Researcher: Which surface of the target does this minibinder cover?

Modeller: It lies across a sheet of the Oceanospirillaceae Gp37 protein and the neighbouring helix and loops, mainly using its own second helix. All structures and binding effects here are computed, not measured.

Researcher: The target sequence is: MFQLTDNYLVAEDHLVQALEAVSGLRKVYRSCDLAEMKERGQVTPAAHVIYAGDAVPETSQGGLQGNVTQTWMIVIAVSLRDANKSGPLLASVIHAMAGLHCELGNFVRKNAPSRPGFSNGFGYYPLAYQIKFKTKGARP

The starting binder is: SPLERLEALIEERIDRAPDGFKQYMARVVLRARFESLLESGLGRGSSARDRRAVERIQRRFDAVDAQFERNRR

Structure prediction before any mutation:
Amino acid sequence: MFQLTDNYLVAEDHLVQALEAVSGLRKVYRSCDLAEMKERGQVTPAAHVIYAGDAVPETSQGGLQGNVTQTWMIVIAVSLRDANKSGPLLASVIHAMAGLHCELGNFVRKNAPSRPGFSNGFGYYPLAYQIKFKTKGARP
Amino acid sequence: SPLERLEALIEERIDRAPDGFKQYMARVVLRARFESLLESGLGRGSSARDRRAVERIQRRFDAVDAQFERNRR
Repeated sequence: MFQLTDNYLVAEDHLVQALEAVSGLRKVYRSCDLAEMKERGQVTPAAHVIYAGDAVPETSQGGLQGNVTQTWMIVIAVSLRDANKSGPLLASVIHAMAGLHCELGNFVRKNAPSRPGFSNGFGYYPLAYQIKFKTKGARP
Repeated sequence: SPLERLEALIEERIDRAPDGFKQYMARVVLRARFESLLESGLGRGSSARDRRAVERIQRRFDAVDAQFERNRR
């Protein structure tokens, strides 16, 4: 049984730390950075770590334990002037993420539901990861 | 309902996005949210309201994808 920590979003720190070890990335951005970011001021190559919310299956909702699935998006941003670097960078990121775990559990790669995007000379490549864990209520 | 709240976020963050970058990121995030809710079983139950919400959201993302593909060229 995985323990819920005091920080429900602790997975973000583990994702950021793993991505900061990838030598091809100049910057790792967090969800809170998006609101203030200007696309043309973006440092690339970059990874954007974005929380996409949680889900709780109804079949588990009867007791002291809640089963939770959190979804995290990793969006890789590259300048299209360096388009030949995107494939090797994606491979490095996928490799760095393989087998990653934290105190909540293991990160599992899922199919990204969105296609790559292109905007203002940047390419964006989405990767999706999920982590599943159990929570405990506060009842004595 | 979580599906109706997601519809509201789609309108606010995708339809009213201030630029293409923020629109793309919102689409990535909210589509992942939708898929996670479907995996949890939401929209497969007896509620016709939830099933209709799933259909509306799916049509929204299908329309967004079609517009995006036309604009990529």

What does Ser36→Asn/Gly45→Arg do to the binder?

Modeller: Ser36 grazes target Ala55 and Thr71, while Gly45 sits in a loop without steady contact. The mutant is predicted to strengthen binding and becomes the current lead. Asn36 hydrogen-bonds to the target's Ala52 backbone and rests against Asp54 and Ala55. Its longer reach may help, though Arg45, which makes no lasting contact, could also contribute.

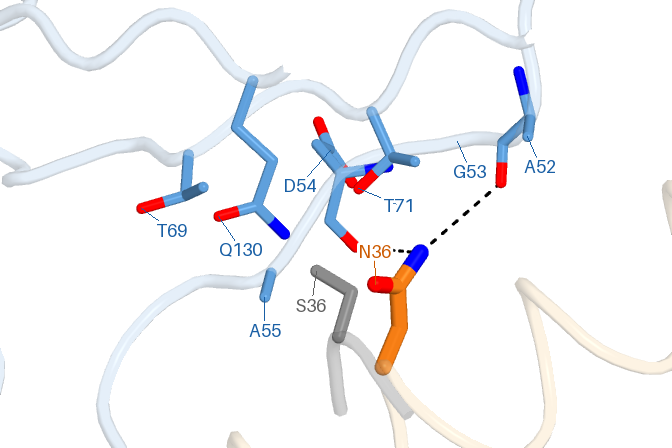
Ser36→Asn near target Ala52, Asp54 and Ala55, with the old side chain gray, the new one orange and target residues blue. The close-ups each come from a single predicted structure, whose polar contacts are dashed; the text goes by what most predictions agree on, which may be fewer bonds.

Researcher: What about Asp19→Trp/Glu69→Val?

Modeller: Loop residue Asp19 lies near the like-charged target Glu39, and Glu69, in the third helix, brushes target Phe118. This pair is predicted to weaken binding. Neither replacement makes much contact, and binder Phe21 loses its backbone hydrogen bond to target Glu39, perhaps outweighing any relief of repulsion.

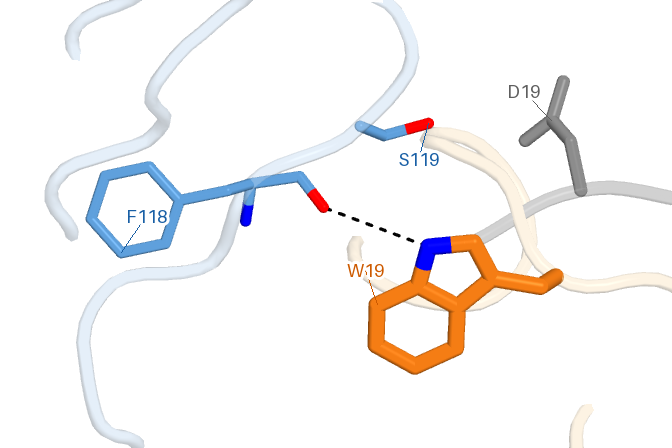
Asp19→Trp near target Phe118 and Ser119, with the old binder laid onto the new pose.

Researcher: And Met25→Phe/Arg44→Gly?

Modeller: Met25, on the second helix, nestles among target Leu34, His48, Val75 and Tyr124; Arg44 skims target Glu58. The predicted effect is deleterious. Phe25 keeps those partners and adds target Ile50, but neighbouring contacts disappear, so the rigid ring may fit less comfortably. Gly44 makes no steady contact.

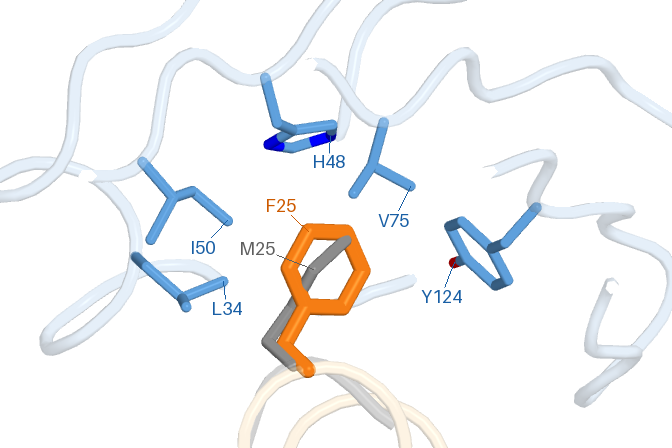
Met25→Phe among target Leu34, His48, Ile50, Val75 and Tyr124.

Researcher: How does Arg31→Gln/Asp62→Arg fare?

Modeller: Arg31 leans on target Pro113, while Asp62 has no steady partner. The change is predicted to be beneficial, making this the current lead. Gln31 keeps the proline contact and Arg62 stays free. Binder Tyr24 gains target Val75, Pro126 and a hydrogen bond to Ser114, so the benefit may be indirect.

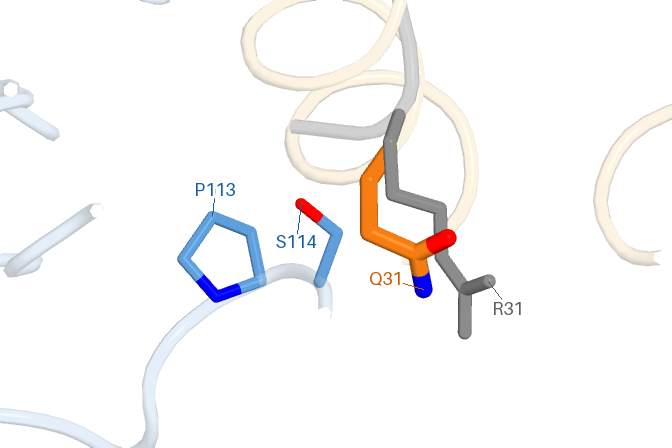
Arg31→Gln beside target Pro113 and Ser114.

Researcher: What happens with Lys22→Arg/Phe68→Leu?

Modeller: Lys22 touches target Ala35 and hydrogen-bonds to the Met37 backbone; Phe68 rests on target Gly117. Binding is predicted to weaken greatly. Arg22 bonds to the target backbone at Leu34 and Met37, but Leu68 loses contact, and binder Phe21 and Tyr24 each lose a hydrogen bond. Either substitution could be responsible.

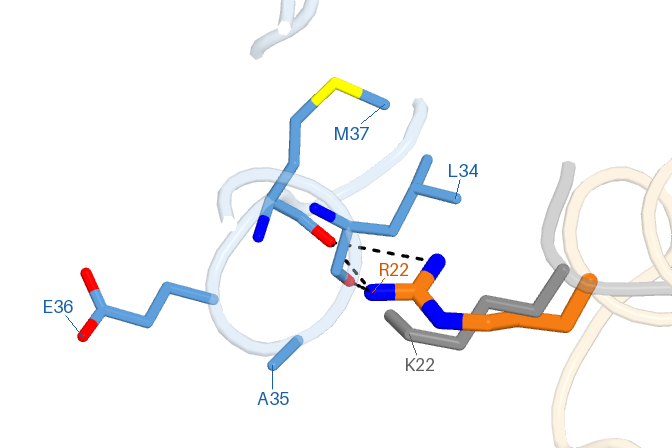
Lys22→Arg beside target Leu34, Ala35 and Met37.

Researcher: And Lys22→Tyr/Asn36→Thr/Asn71→Asp?

Modeller: Besides Lys22's contacts, this affects two hydrogen bonds to the target backbone, from Asn36 now to Asp54 and from Asn71 to Phe118. The trio is predicted to be strongly deleterious. Tyr22 makes several backbone bonds, but both asparagine bonds vanish. Threonine is probably too short, and aspartate's charged side chain cannot donate a hydrogen bond.

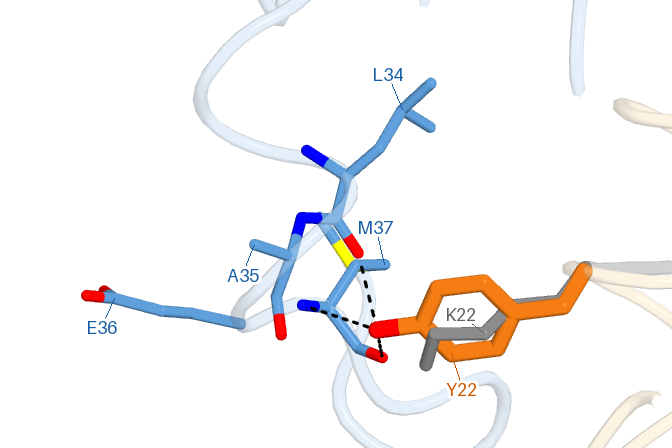
Lys22→Tyr against target Leu34, Ala35 and Met37.

Researcher: What comes of Gln31→Val/Phe68→Lys?

Modeller: These residues contact the same target loop, at Pro113 and Gly117 respectively. The mutant is predicted to weaken binding sharply. No reliable bound arrangement emerges, so contacts cannot explain the loss.

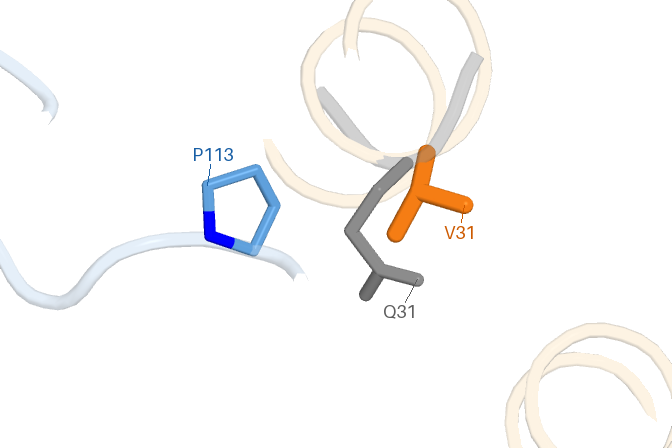
Gln31→Val with target Pro113.

Researcher: How about Phe21→Leu/Phe68→Tyr?

Modeller: Phe21 lies against target Leu34, Met37, Glu39, His48 and Tyr124, and Phe68 against Gly117. The prediction is neutral, so the current lead stays. Leu21 keeps all those partners except Met37, and Tyr68 adds target Phe118. Position 21 may need a hydrophobic group more than a ring.

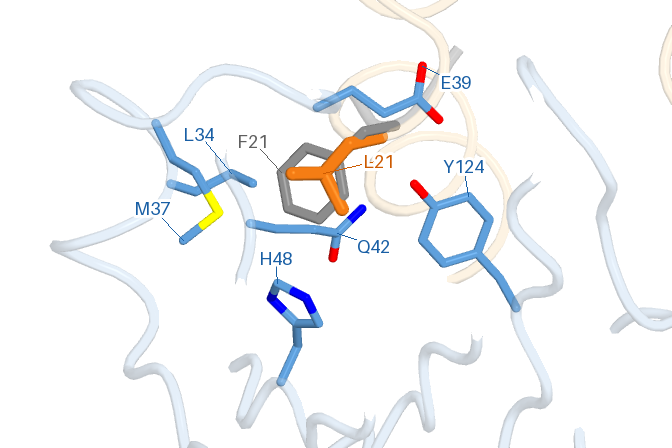
Phe21→Leu among target Leu34, Met37, Glu39, His48 and Tyr124.

Researcher: What of Asp19→His/Gly20→Met/Glu69→Lys?

Modeller: In the current lead, Asp19 hydrogen-bonds to the target's Glu39 backbone. Gly20 grazes target Glu39 and Ser119, and Glu69 grazes Phe118. A large loss of binding is predicted. The binder finds no dependable placement, leaving the cause unresolved.

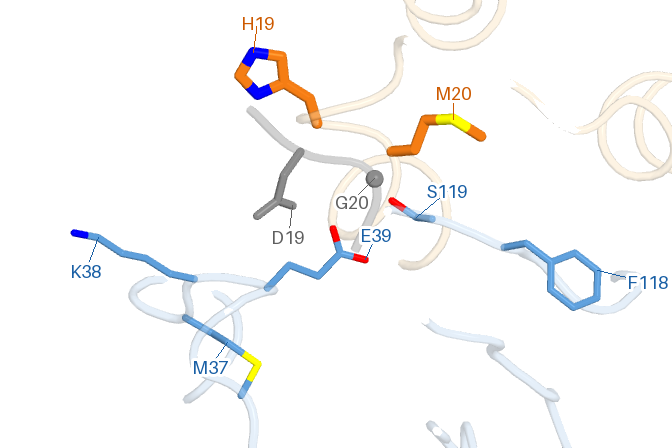
Asp19→His/Gly20→Met near target Glu39, Phe118 and Ser119.

Researcher: And Lys22→Ile/Glu69→Arg?

Modeller: Lys22 holds target Ala35 and Met37, while Glu69 only brushes Phe118. Together the substitutions are predicted to be highly deleterious. Ile22 cannot make lysine's side-chain hydrogen bond, and Arg69 approaches the positively charged target Arg115. Both plausibly hurt.

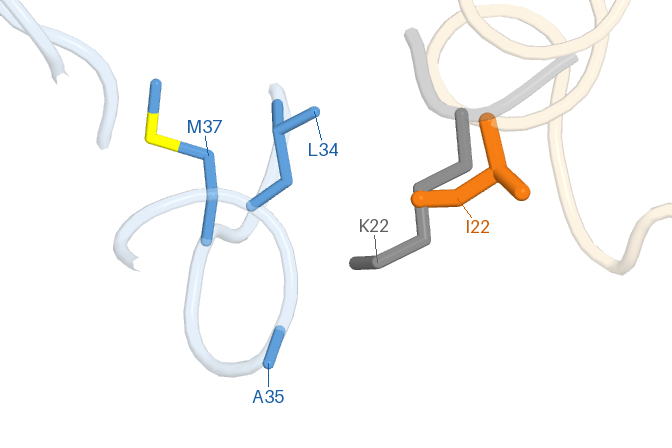
Lys22→Ile near target Leu34, Ala35 and Met37.

Researcher: What does Met25→Gln/Arg27→Leu/Gln31→Arg do?

Modeller: Met25 fills the largely hydrophobic patch around target Val75, Arg27 skims target Pro113 and Ser114, and Gln31 rests on Pro113. The combination is predicted to weaken binding. Arg31 gains a bond to the Pro113 backbone and Leu27 makes little contact. Gln25 keeps only target Leu34 and Ile50, suggesting that a polar amide suits this patch poorly.

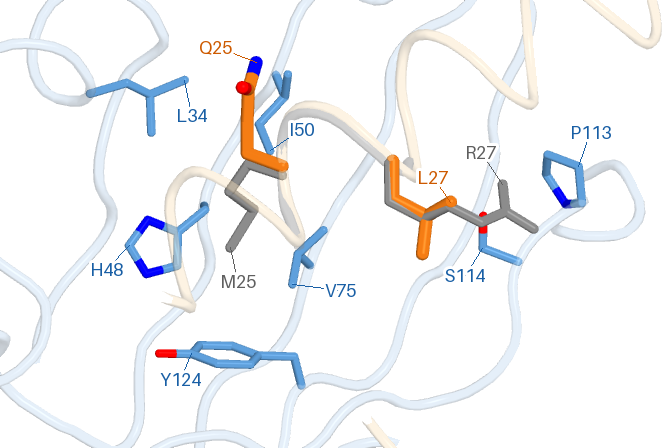
Met25→Gln/Arg27→Leu near target Leu34, Ile50, Pro113 and Ser114.

Researcher: And Tyr24→Thr/Gln31→Asn/Glu69→Leu?

Modeller: Tyr24 contacts target Val75, Pro116, Gly117, Tyr124 and Pro126, and hydrogen-bonds to Ser114 and the Arg115 backbone. Gln31 touches target Pro113, and Glu69 brushes Phe118. Predicted binding is far weaker, with no trustworthy pose. Losing tyrosine's broad footprint is a plausible cause, though it is not isolated.

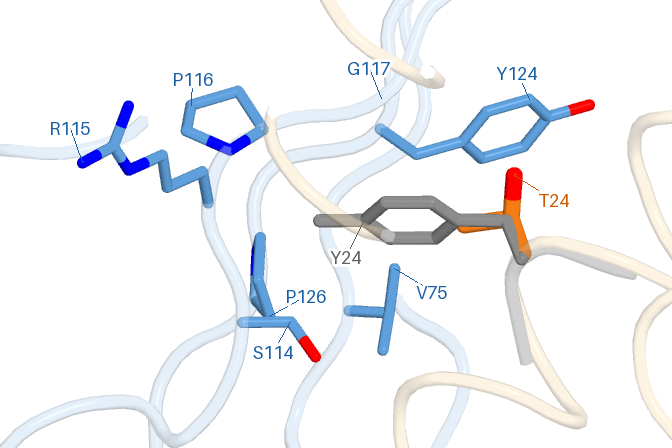
Tyr24→Thr with target Val75, Ser114, Arg115, Pro116 and Tyr124.

Researcher: How does Ala32→Val/Ala66→Glu/Phe68→Leu turn out?

Modeller: Ala32 scarcely reaches target Ala52, Thr71 and Met73, Ala66 has no steady partner, and Phe68 rests on target Gly117. The mutant is predicted to strengthen binding and takes over as the current lead. Val32 fits against target Ala52, Thr71 and Pro113, probably filling spare room. Glu66 stays free, and Leu68 forms a backbone-to-backbone hydrogen bond with target Phe118. Leu68 also accompanied the earlier predicted loss with Arg22, so its effect depends on context or was masked there.

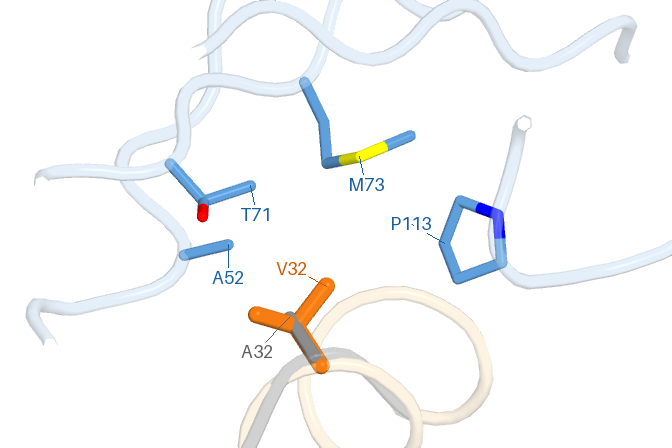
Ala32→Val among target Ala52, Thr71, Met73 and Pro113.

Researcher: What about Gly43→Ala/Arg73→Gln?

Modeller: Both are loop positions without lasting target contact. The pair is predicted to be neutral and is not kept. The new residues also stay clear, which probably explains the tolerance.

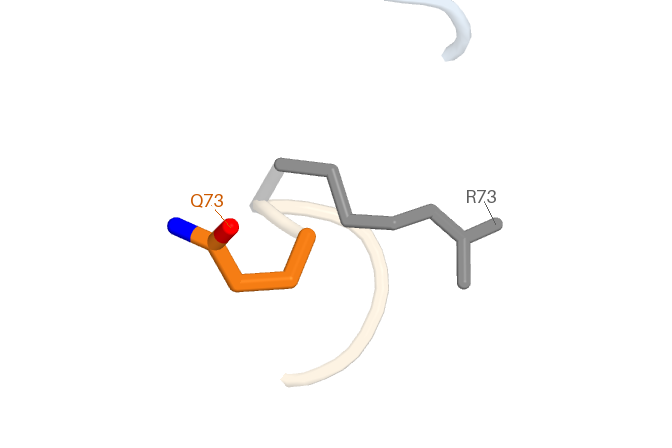
Arg73→Gln, with no target residue close enough to draw.

Researcher: And Gly20→Ser/Tyr24→Gln?

Modeller: Gly20 lies close to target Glu39 and Ser119. Tyr24 now contacts target Val75, Pro116, Gly117 and Tyr124 and bonds to the Arg115 backbone. This is predicted to weaken binding severely. Gln24 retains only Gly117 and Tyr124, Ser20 adds little, and binder Asp19 and Phe21 lose their bonds to target Glu39. Both edges of the site appear to loosen.

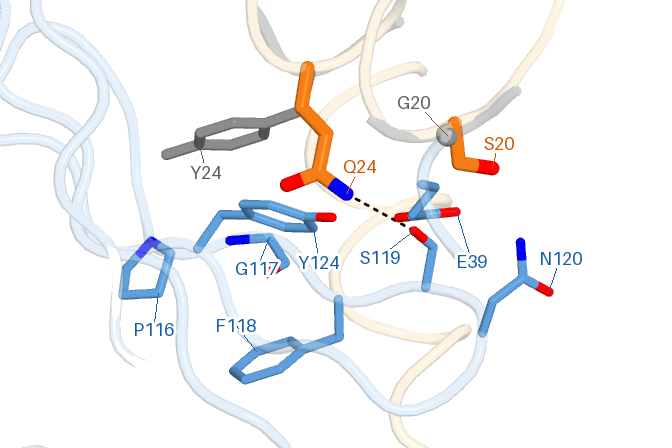
Gly20→Ser/Tyr24→Gln near target Glu39, Gly117, Ser119 and Tyr124.

Researcher: What happens with Gly20→Asp/Tyr24→Leu/Arg73→Phe?

Modeller: Gly20 and Tyr24 start from those same contacts, and Arg73 from none. The mutant is predicted to be deleterious. Leu24 also keeps only target Gly117 and Tyr124, Asp20 grazes Ser119, and Phe73 stays free. The Glu39 bonds disappear again. Hydrophobicity alone seems not to replace tyrosine's reach and hydroxyl.

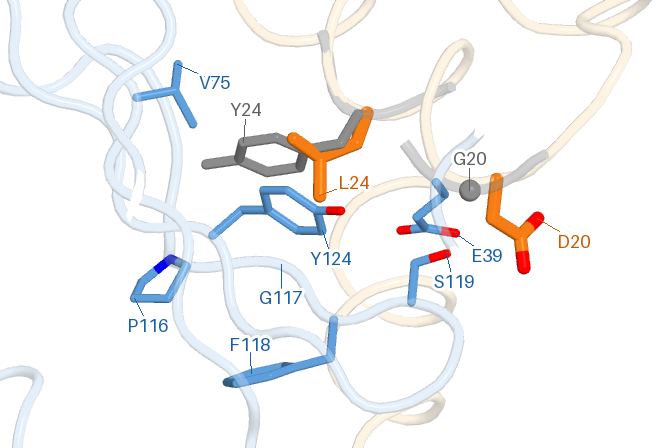
Gly20→Asp/Tyr24→Leu near target Glu39, Gly117, Ser119 and Tyr124.

Researcher: And Gly20→Pro/Val32→Ala?

Modeller: Gly20 sits by target Glu39 and Ser119, and Val32 contacts target Ala52, Thr71 and Pro113. Binding is predicted to weaken markedly. Ala32 keeps only Pro113, and Pro20 grazes Ser119. The Glu39 bonds are lost once more, suggesting that replacing glycine disturbs the start of this helix.

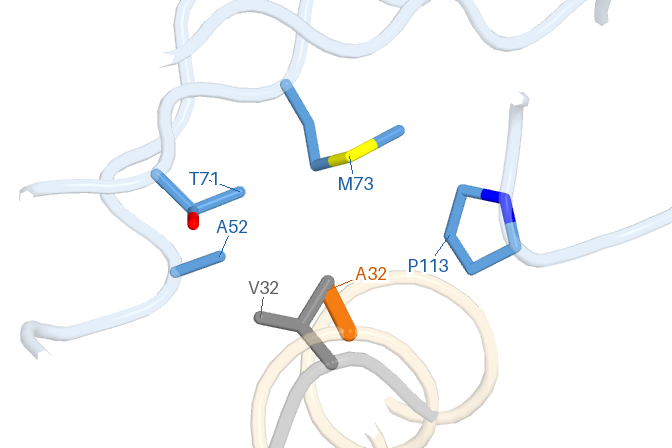
Val32→Ala near target Ala52, Thr71, Met73 and Pro113.

Researcher: Which design comes out best overall?

Modeller: The one carrying Arg31→Gln/Ala32→Val/Ser36→Asn/Gly45→Arg/Asp62→Arg/Ala66→Glu/Phe68→Leu, which is predicted to bind far better than the start, with a confidently modelled interface.

Its sequence is: SPLERLEALIEERIDRAPDGFKQYMARVVLQVRFENLLESGLGRRSSARDRRAVERIQRRFRAVDEQLERNRR

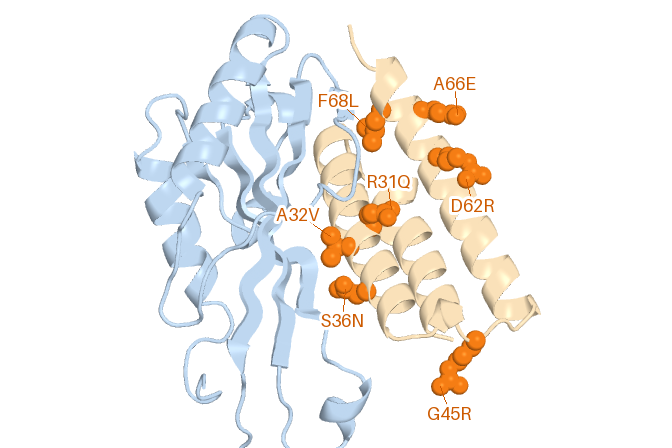
The final complex, with the target pale blue, the binder pale orange and side chains that differ from the start as orange spheres.

Researcher: So what does this target want from a binder?

Modeller: The predictions favor a helix presenting phenylalanine or leucine at 21 and flexible methionine at 25 to the patch around target Leu34, His48 and Tyr124. Tyrosine at 24 bridges the sheet and the target's Arg115 loop, while Gln31 and Val32 meet target Pro113. Binder Asp19, Lys22, Asn36 and Asn71 supply hydrogen bonds to exposed target backbone, and glycine at 20 appears to preserve those to Glu39.

Because the substitutions came in groups, individual assignments remain inferences. The predictions argue against replacing Gly20 or Lys22, shrinking Tyr24 or Val32, putting a ring or polar amide at 25, and placing positive charge at 69, near target Arg115.